# Side-chain replacements in a minibinder against a DUF86 protein

A tyrosine on a loop marks one end of the binding site on this bacterial DUF86 domain-containing protein. Most of the remaining site lies along helices that mix nonpolar and charged side chains. All structures and binding effects here are computed, not measured, and may be mistaken.

Target sequence: MEIWQKLTRLEENIKILYEIKEELDILDIRKEWEIRYGLFESIQIVIDISCKVVSKFNLGQPKNYRECIETLITHKILDRVLGEKLVRMVGLRNILINEYCEINTDKLTGFLNNLDDFKKFIEAVKEI

Starting binder, 64 residues in three helices: SDDEKLIRILRLLDEINGLLPGVSPETQKAALGGLQAVFDDPEDPLDESIRRLEAILAYVKANQ

Predicted starting complex, target first:
């Protein structure tokens, strides 16, 4: 799948997450599922795009998602601020995929306050 | 440098995530609670995040 197709899908997911954020006065288990999966999928797309950028520009041969992100950092494709945001996304993804993790609902909805981080990542990729 | 600290954090997260399936559900829950706390404050110094992740990794290893 082309980088542009993945960027479009990420933009669509972010739009849905912003809509959910505007309707948080009715938070139920279905909204919780939507937030968890929407965030997880959006972060997964960020990771996938990171690996495709490494491949497209011949920056290395990463063996896993960690090495994809490391490569973007060491080649200064991600500045320090955006690099830190991606590292935090990886941390959140690890939390979201675990079935034994009970996330406080305030913390879960609080992650919706950082949706601009995805937009900044999209902008950075488009400027490469 | 900050790049080295970010790379260190990524490697700690990867190692913790790789060990979690092999430990008890109670240990997983405790480790994930610790992970949530590490990322609660976006202004935390990278060194503090590293220190906390190292403690979580040690905890998970001790409970393998």
């Amino acid at each position: 799948m082309e980088i542009w197709q993945k960027l479009t899908r990420l933009e669509e997911n972010i739009k849905i997450l912003y809509e959910i954020k505007e309707e948080l006065d009715i938070l139920d288990i279905r909204k919780e599922w939507e937030i968890r999966y929407g965030l997880f999928e959006s972060i997964q797309i960020v990771i996938d795009i990171s690996c495709k950028v490494v491949s497209k520009f011949n920056l290395g041969q990463p063996k896993n998602y960690r090495e994809c992100i490391e490569t973007l950092i060491t080649h200064k494709i991600l500045d320090r601020v955006l690099g830190e945001k991606l590292v935090r996304m990886v941390g959140l993804r690890n939390i979201l995929i675990n079935e034994y993790c009970e996330i406080n609902t305030d913390k879960l909805t609080g992650f919706l306050n950082n949706l601009d981080d995805f937009k900044k990542f999209i902008e950075a990729v488009k400027e490469i | 440098s900050d790049d080295e600290k970010l790379i260190r954090i990524l490697r700690l997260l990867d190692e913790i995530n790789g060990l979690l399936p092999g430990v008890s559900p109670e240990t997983q829950k405790a480790a994930l609670g610790g992970l949530q706390a590490v990322f609660d404050d976006p202004e935390d110094p990278l060194d503090e995040s590293i220190r906390r992740l190292e403690a979580i990794l040690a905890y998970v290893k001790a409970n393998q």

Each trial is compared with the template, the best design up to that point.

## 1. Asp40Phe and Ser49Met

With Asp40Phe and Ser49Met, computed binding goes up, and both enter the template. On binder helix 2, Asp40 forms a salt bridge with target Lys107, whereas phenylalanine lies against target Leu92, Ile103, Lys107 and Phe111. On helix 3, Met49 reaches target Arg88, where serine has no lasting contact. Binder Gln36 also gains a hydrogen bond to the backbone of target Glu102. Burying more nonpolar surface plausibly outweighs the lost ion pair, though neither replacement can be credited alone.

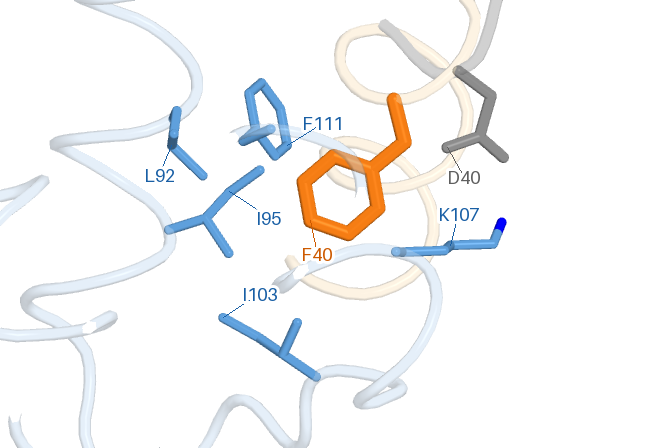
Asp40Phe, with the old side chain gray, the new one orange, and target Leu92, Ile103, Lys107 and Phe111 blue. The close-ups each come from a single predicted structure, whose polar contacts are dashed; some don't hold up in repeat predictions, and the text doesn't count them.

## 2. Leu6Arg

Leu6Arg sends computed binding sharply down and is discarded. Leu6, on binder helix 1, nestles among target Ile73, Gly83, Glu84 and Val87. The variant cannot be placed reliably on the target, but a long, charged side chain probably suits this largely nonpolar spot poorly.

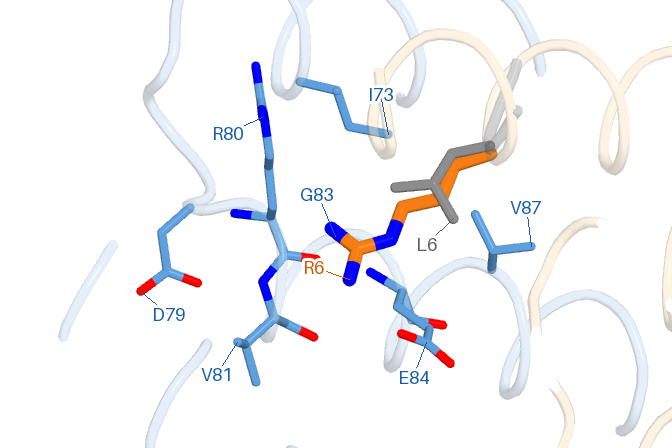
Leu6Arg laid onto the template's pose, near target Ile73, Gly83, Glu84 and Val87.

## 3. Pro42Gln and Asp44Met

The pair Pro42Gln and Asp44Met outperforms the template in silico and is carried forward. Both lie in the loop after binder helix 2. Pro42 only grazes target Arg88, while glutamine rests against target Phe111. Position 44 keeps its backbone hydrogen bond to target Arg88, and binder Phe40 adds contact with target Ile95. Extra packing or altered loop flexibility could explain the gain, which belongs to the pair.

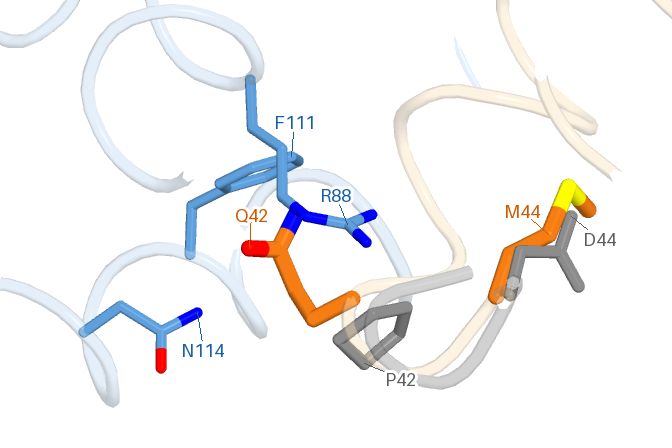
Pro42Gln and Asp44Met with target Arg88, Phe111 and Asn114.

## 4. Leu35Phe

Leu35Phe leaves computed binding about level, so leucine stays. From binder helix 2, leucine touches target Ile95, and the larger ring reaches target Asn94 as well. Meanwhile, binder Phe40 exchanges target Phe111 for Leu108. The added bulk appears to rearrange the packing without improving it.

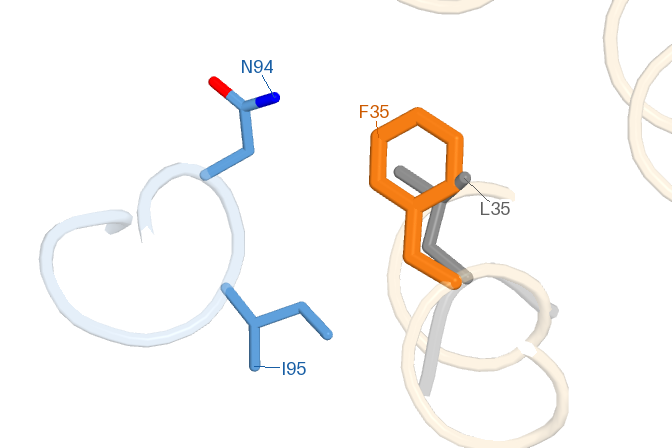
Leu35Phe beside target Asn94 and Ile95.

## 5. Leu13Asn

Computed binding goes up with Leu13Asn, which joins the template. Leucine on binder helix 1 leans on target Val90 and Asn94, whereas asparagine only brushes target Val90 and Gly91. Elsewhere, binder Leu10 gains target Glu70 and binder Leu32 gains target Tyr100, but binder Phe40 loses target Ile95. These mixed changes do not clearly explain the improvement.

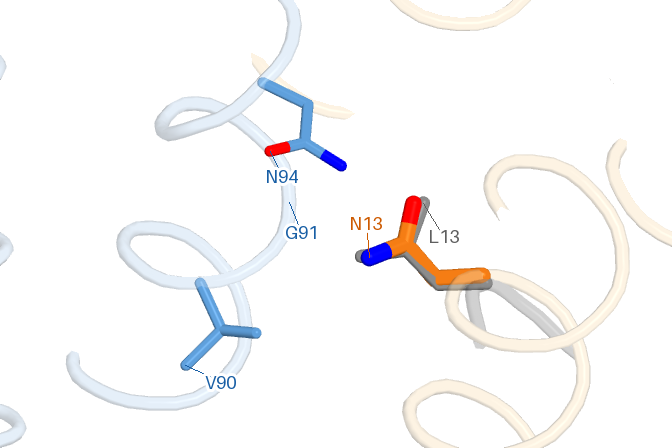
Leu13Asn with target Val90, Gly91 and Asn94.

## 6. Leu10Trp

Leu10Trp underperforms in silico by a wide margin and is not kept. Leu10, midway along binder helix 1, fits among target Arg66, Ile69, Glu70, Val87 and Val90. Of these, tryptophan retains only Arg66 and Val90. Binder Asp2 also loses its salt bridge to target Arg80, and binder Asp3 leaves target Ile73, suggesting that the bulky ring levers the start of the helix away.

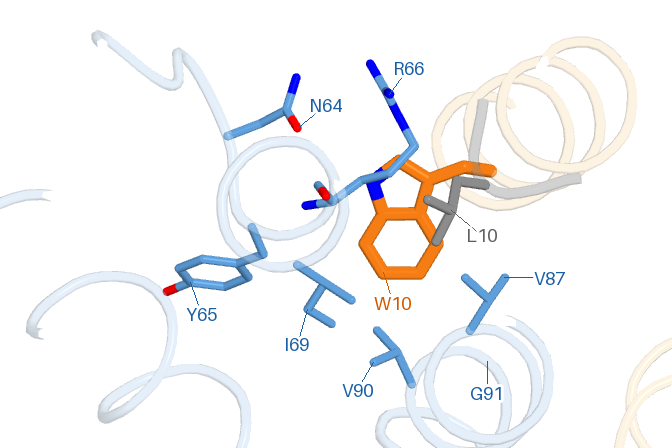
Leu10Trp among target Arg66, Ile69, Val87 and Val90.

## 7. Leu6Arg and Phe40Asn

When Leu6Arg is combined with Phe40Asn, computed binding goes far down, and the template stands. No dependable bound structure emerges. Small, polar asparagine would probably cover little of the target patch around Leu92, Ile103, Leu108 and Phe111. However, Leu6Arg causes a large loss by itself, so the cost of Phe40Asn is unknown.

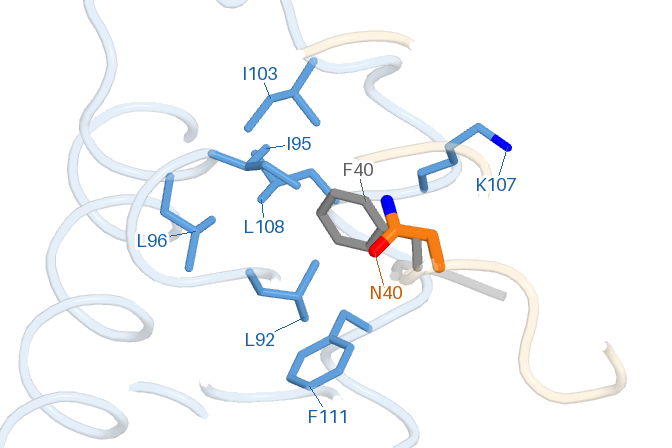
Phe40Asn laid onto the template's pose, facing target Leu92, Ile103, Lys107, Leu108 and Phe111.

## 8. Leu10His and Gln28Val

The variant with Leu10His and Gln28Val greatly underperforms in silico and is dropped. Histidine hydrogen-bonds to target Glu70 and the backbone of target Arg66, but lacks leucine's contact with target Ile69. Binder Asp2 and Asp3 lose their salt bridges, and on helix 2, valine gives up glutamine's contact with target Tyr100. The new hydrogen bonds may not repay the cost of burying a polar ring, although either replacement could contribute to the loss.

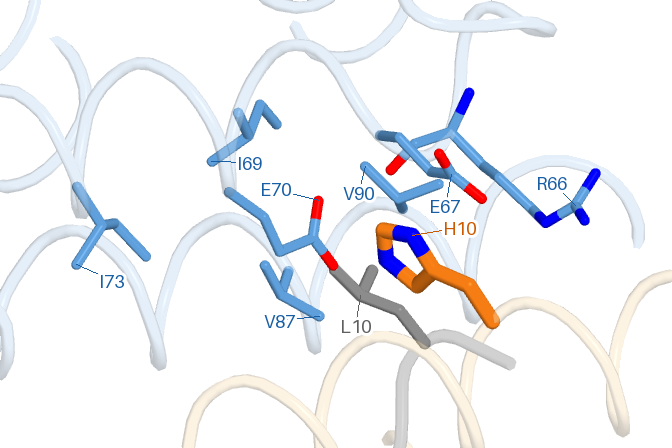
Leu10His with target Arg66, Ile69, Glu70, Val87 and Val90.

## 9. Lys29Phe and Gln36Val

Lys29Phe and Gln36Val take computed binding steeply down, and neither is retained. On the template's helix 2, Lys29 lies against target Tyr100, while Gln36 touches target Ile95, Cys101 and Ile103 and hydrogen-bonds to the backbone of target Glu102. The variant's placement is uncertain. Valine's side chain cannot make that bond and is less favorable in a helix, which offers a possible cause without clearing Lys29Phe.

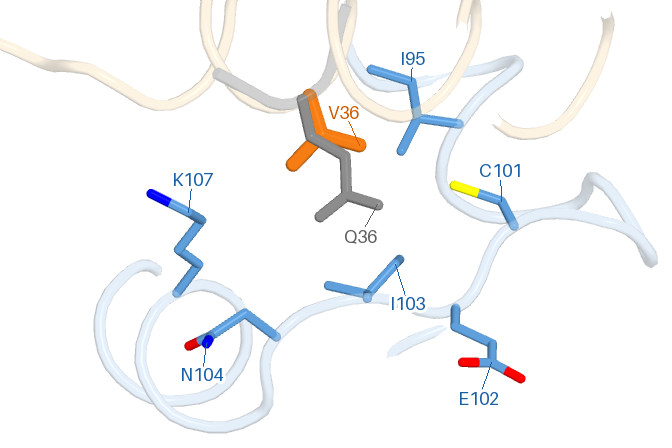
Gln36Val laid onto the template's pose, near target Ile95, Cys101, Glu102 and Ile103.

## 10. Leu6Tyr and Phe39Lys

Together, Leu6Tyr and Phe39Lys underperform heavily in silico and are set aside. The modelled complex is too uncertain to supply new contacts. Tyrosine may crowd leucine's space between target Ile73 and Val87. On binder helix 2, lysine would bring a charge to where Phe39 covers target Gly91, Leu92 and Ile95. Either change, or both, could be responsible.

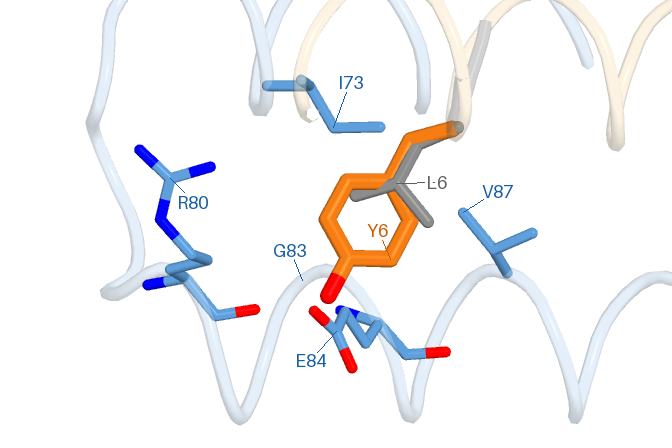
Leu6Tyr laid onto the template's pose, beside target Ile73, Glu84 and Val87.

## 11. Asp3Glu

After Asp3Glu, computed binding is essentially unchanged, and the template keeps aspartate. Both acids, near the start of binder helix 1, touch target Ile73 and form a salt bridge with target Lys76. The longer glutamate also reaches target Thr74, which seems to add little once the charges are paired.

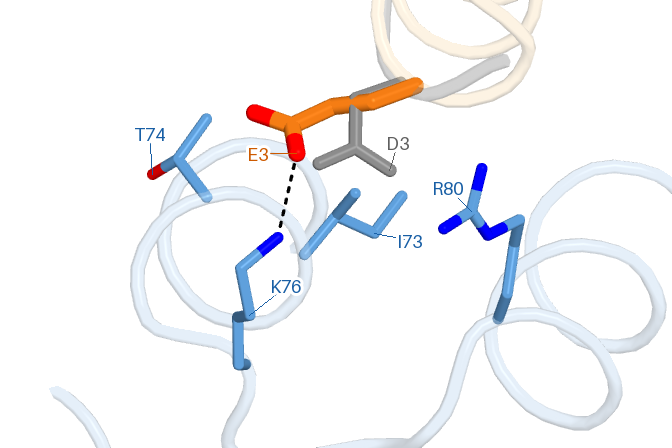
Asp3Glu with target Ile73, Thr74, Lys76 and Arg80.

## 12. Leu32Ala

Leu32Ala roughly matches the template in silico and is not adopted. Leucine on binder helix 2 meets the target loop at Asn98, Tyr100 and Cys101, of which alanine reaches only Cys101. Binder Leu20 picks up target Tyr100 as binder Pro25 lets go. Either leucine contributes little here or such adjustments compensate.

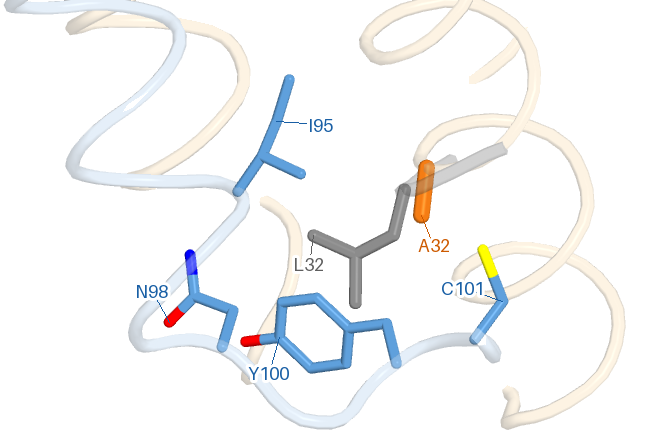
Leu32Ala opposite target Ile95, Asn98, Tyr100 and Cys101.

## 13. Asp41Leu

Computed binding goes down with Asp41Leu, so aspartate remains. In the binder loop, Asp41 has only marginal contact with target Arg88. Leucine makes a backbone hydrogen bond to that arginine, but neighboring binder Phe40 loses target Leu108. The loop may shift unfavorably, or the negative charge may be useful near the arginine; the contacts do not settle it.

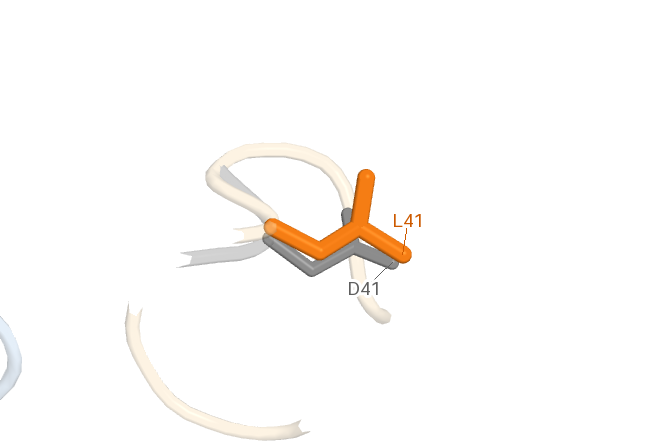
Asp41Leu, with no target residue close enough to be drawn.

## 14. Pro25Lys and Leu35Met

Pro25Lys with Leu35Met makes little difference to computed binding, and the template is unchanged. Early in binder helix 2, lysine touches target Tyr100 as proline does, while Met35 only skims target Ile95, leucine's partner. Binder Lys29 and Leu32 lose target Tyr100, and binder Phe39 loses target Ile95. These particular contacts seem dispensable, unless opposing effects cancel.

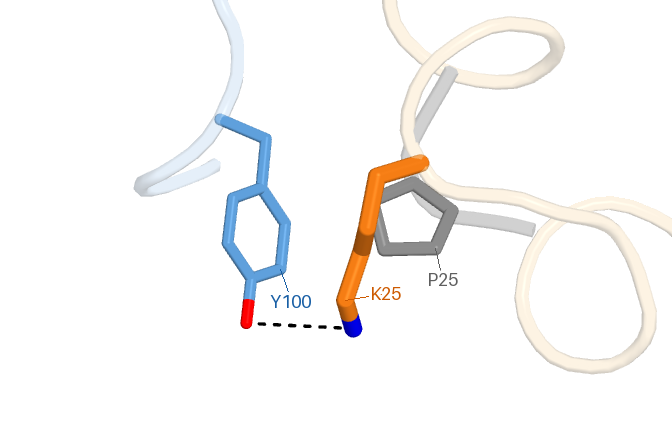
Pro25Lys next to target Tyr100.

## 15. Leu32Phe

In silico, Leu32Phe performs on a par with the template and is not carried forward. The ring keeps leucine's contacts with target Asn98 and Cys101, but target Tyr100 slips away from binder positions 25, 29 and 32. Since alanine is also tolerated, side-chain size appears to matter little at position 32.

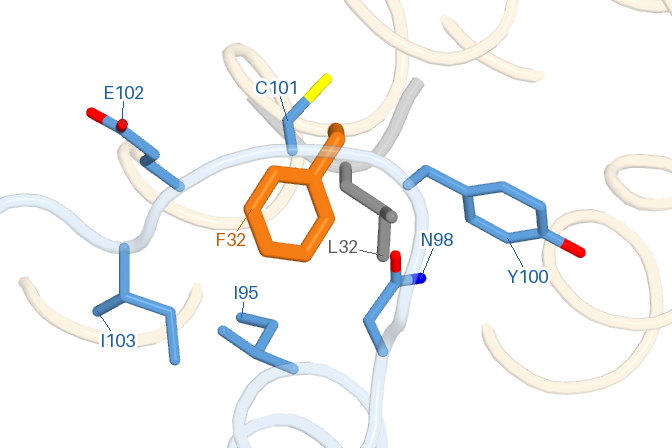
Leu32Phe with target Asn98, Tyr100 and Cys101.

## 16. Gln36Ile and Phe40Trp

With Gln36Ile and Phe40Trp, computed binding goes down a long way, and both are rejected. The variant has no trustworthy bound arrangement. These positions sit a turn apart on binder helix 2, and both touch target Ile103 in the template. Isoleucine cannot reproduce glutamine's hydrogen bond to the target backbone, and tryptophan may overfill phenylalanine's space, but their effects cannot be separated.

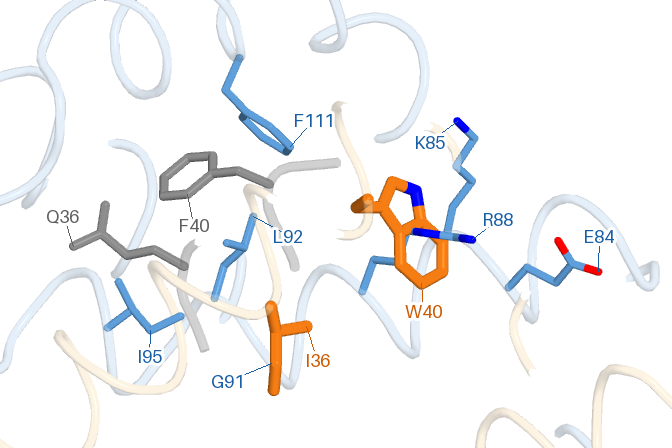
Phe40Trp and Gln36Ile laid onto the template's pose, near target Arg88, Leu92, Ile95 and Phe111.

## The final design

The best design is the template from trial 5, carrying Leu13Asn, Asp40Phe, Pro42Gln, Asp44Met and Ser49Met. It far outperforms the start in silico, and its interface is predicted with confidence. In this model, binder Gln42 hydrogen-bonds to target Lys85 and rests on target Asn114 instead of Phe111.

Final sequence: SDDEKLIRILRLNDEINGLLPGVSPETQKAALGGLQAVFFDQEMPLDEMIRRLEAILAYVKANQ

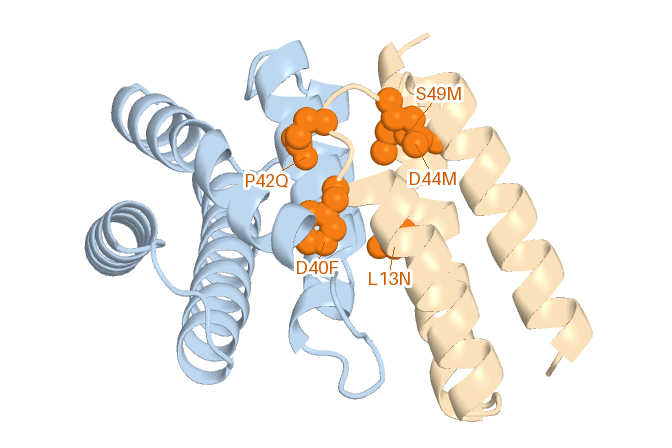
The final complex, with the target pale blue, the binder pale orange and side chains that differ from the start as orange spheres.

## What this target wants from a binder

On binder helix 1, the predictions favor medium-sized aliphatic side chains at positions 6 and 10, facing target Ile69, Ile73, Val87 and Val90. Single replacements argue strongly against arginine at 6 and tryptophan at 10. Around this core, binder Asp2, Asp3 and Asp14 pair with target Arg80, Lys76 and Arg66, and either acid serves at position 3. Asparagine is preferred to leucine at 13, for unclear reasons.

On binder helix 2, the favored arrangement has Gln36 bonding to the target backbone, Phe39 over target Gly91, and Phe40 on the nonpolar patch around target Leu92 and Phe111. Binder Gln42, Met44 and Met49 extend the interface, though the evidence for all these positions comes from paired replacements. Binder positions 25, 32 and 35 look more forgiving, while aspartate is preferred to leucine at 41.

Overall, the predictions favor close nonpolar packing bordered by complementary charges. They advise against adding charge or bulk at the snug leucine sites and, more tentatively, against removing the hydrogen bond from Gln36 or replacing either phenylalanine on binder helix 2.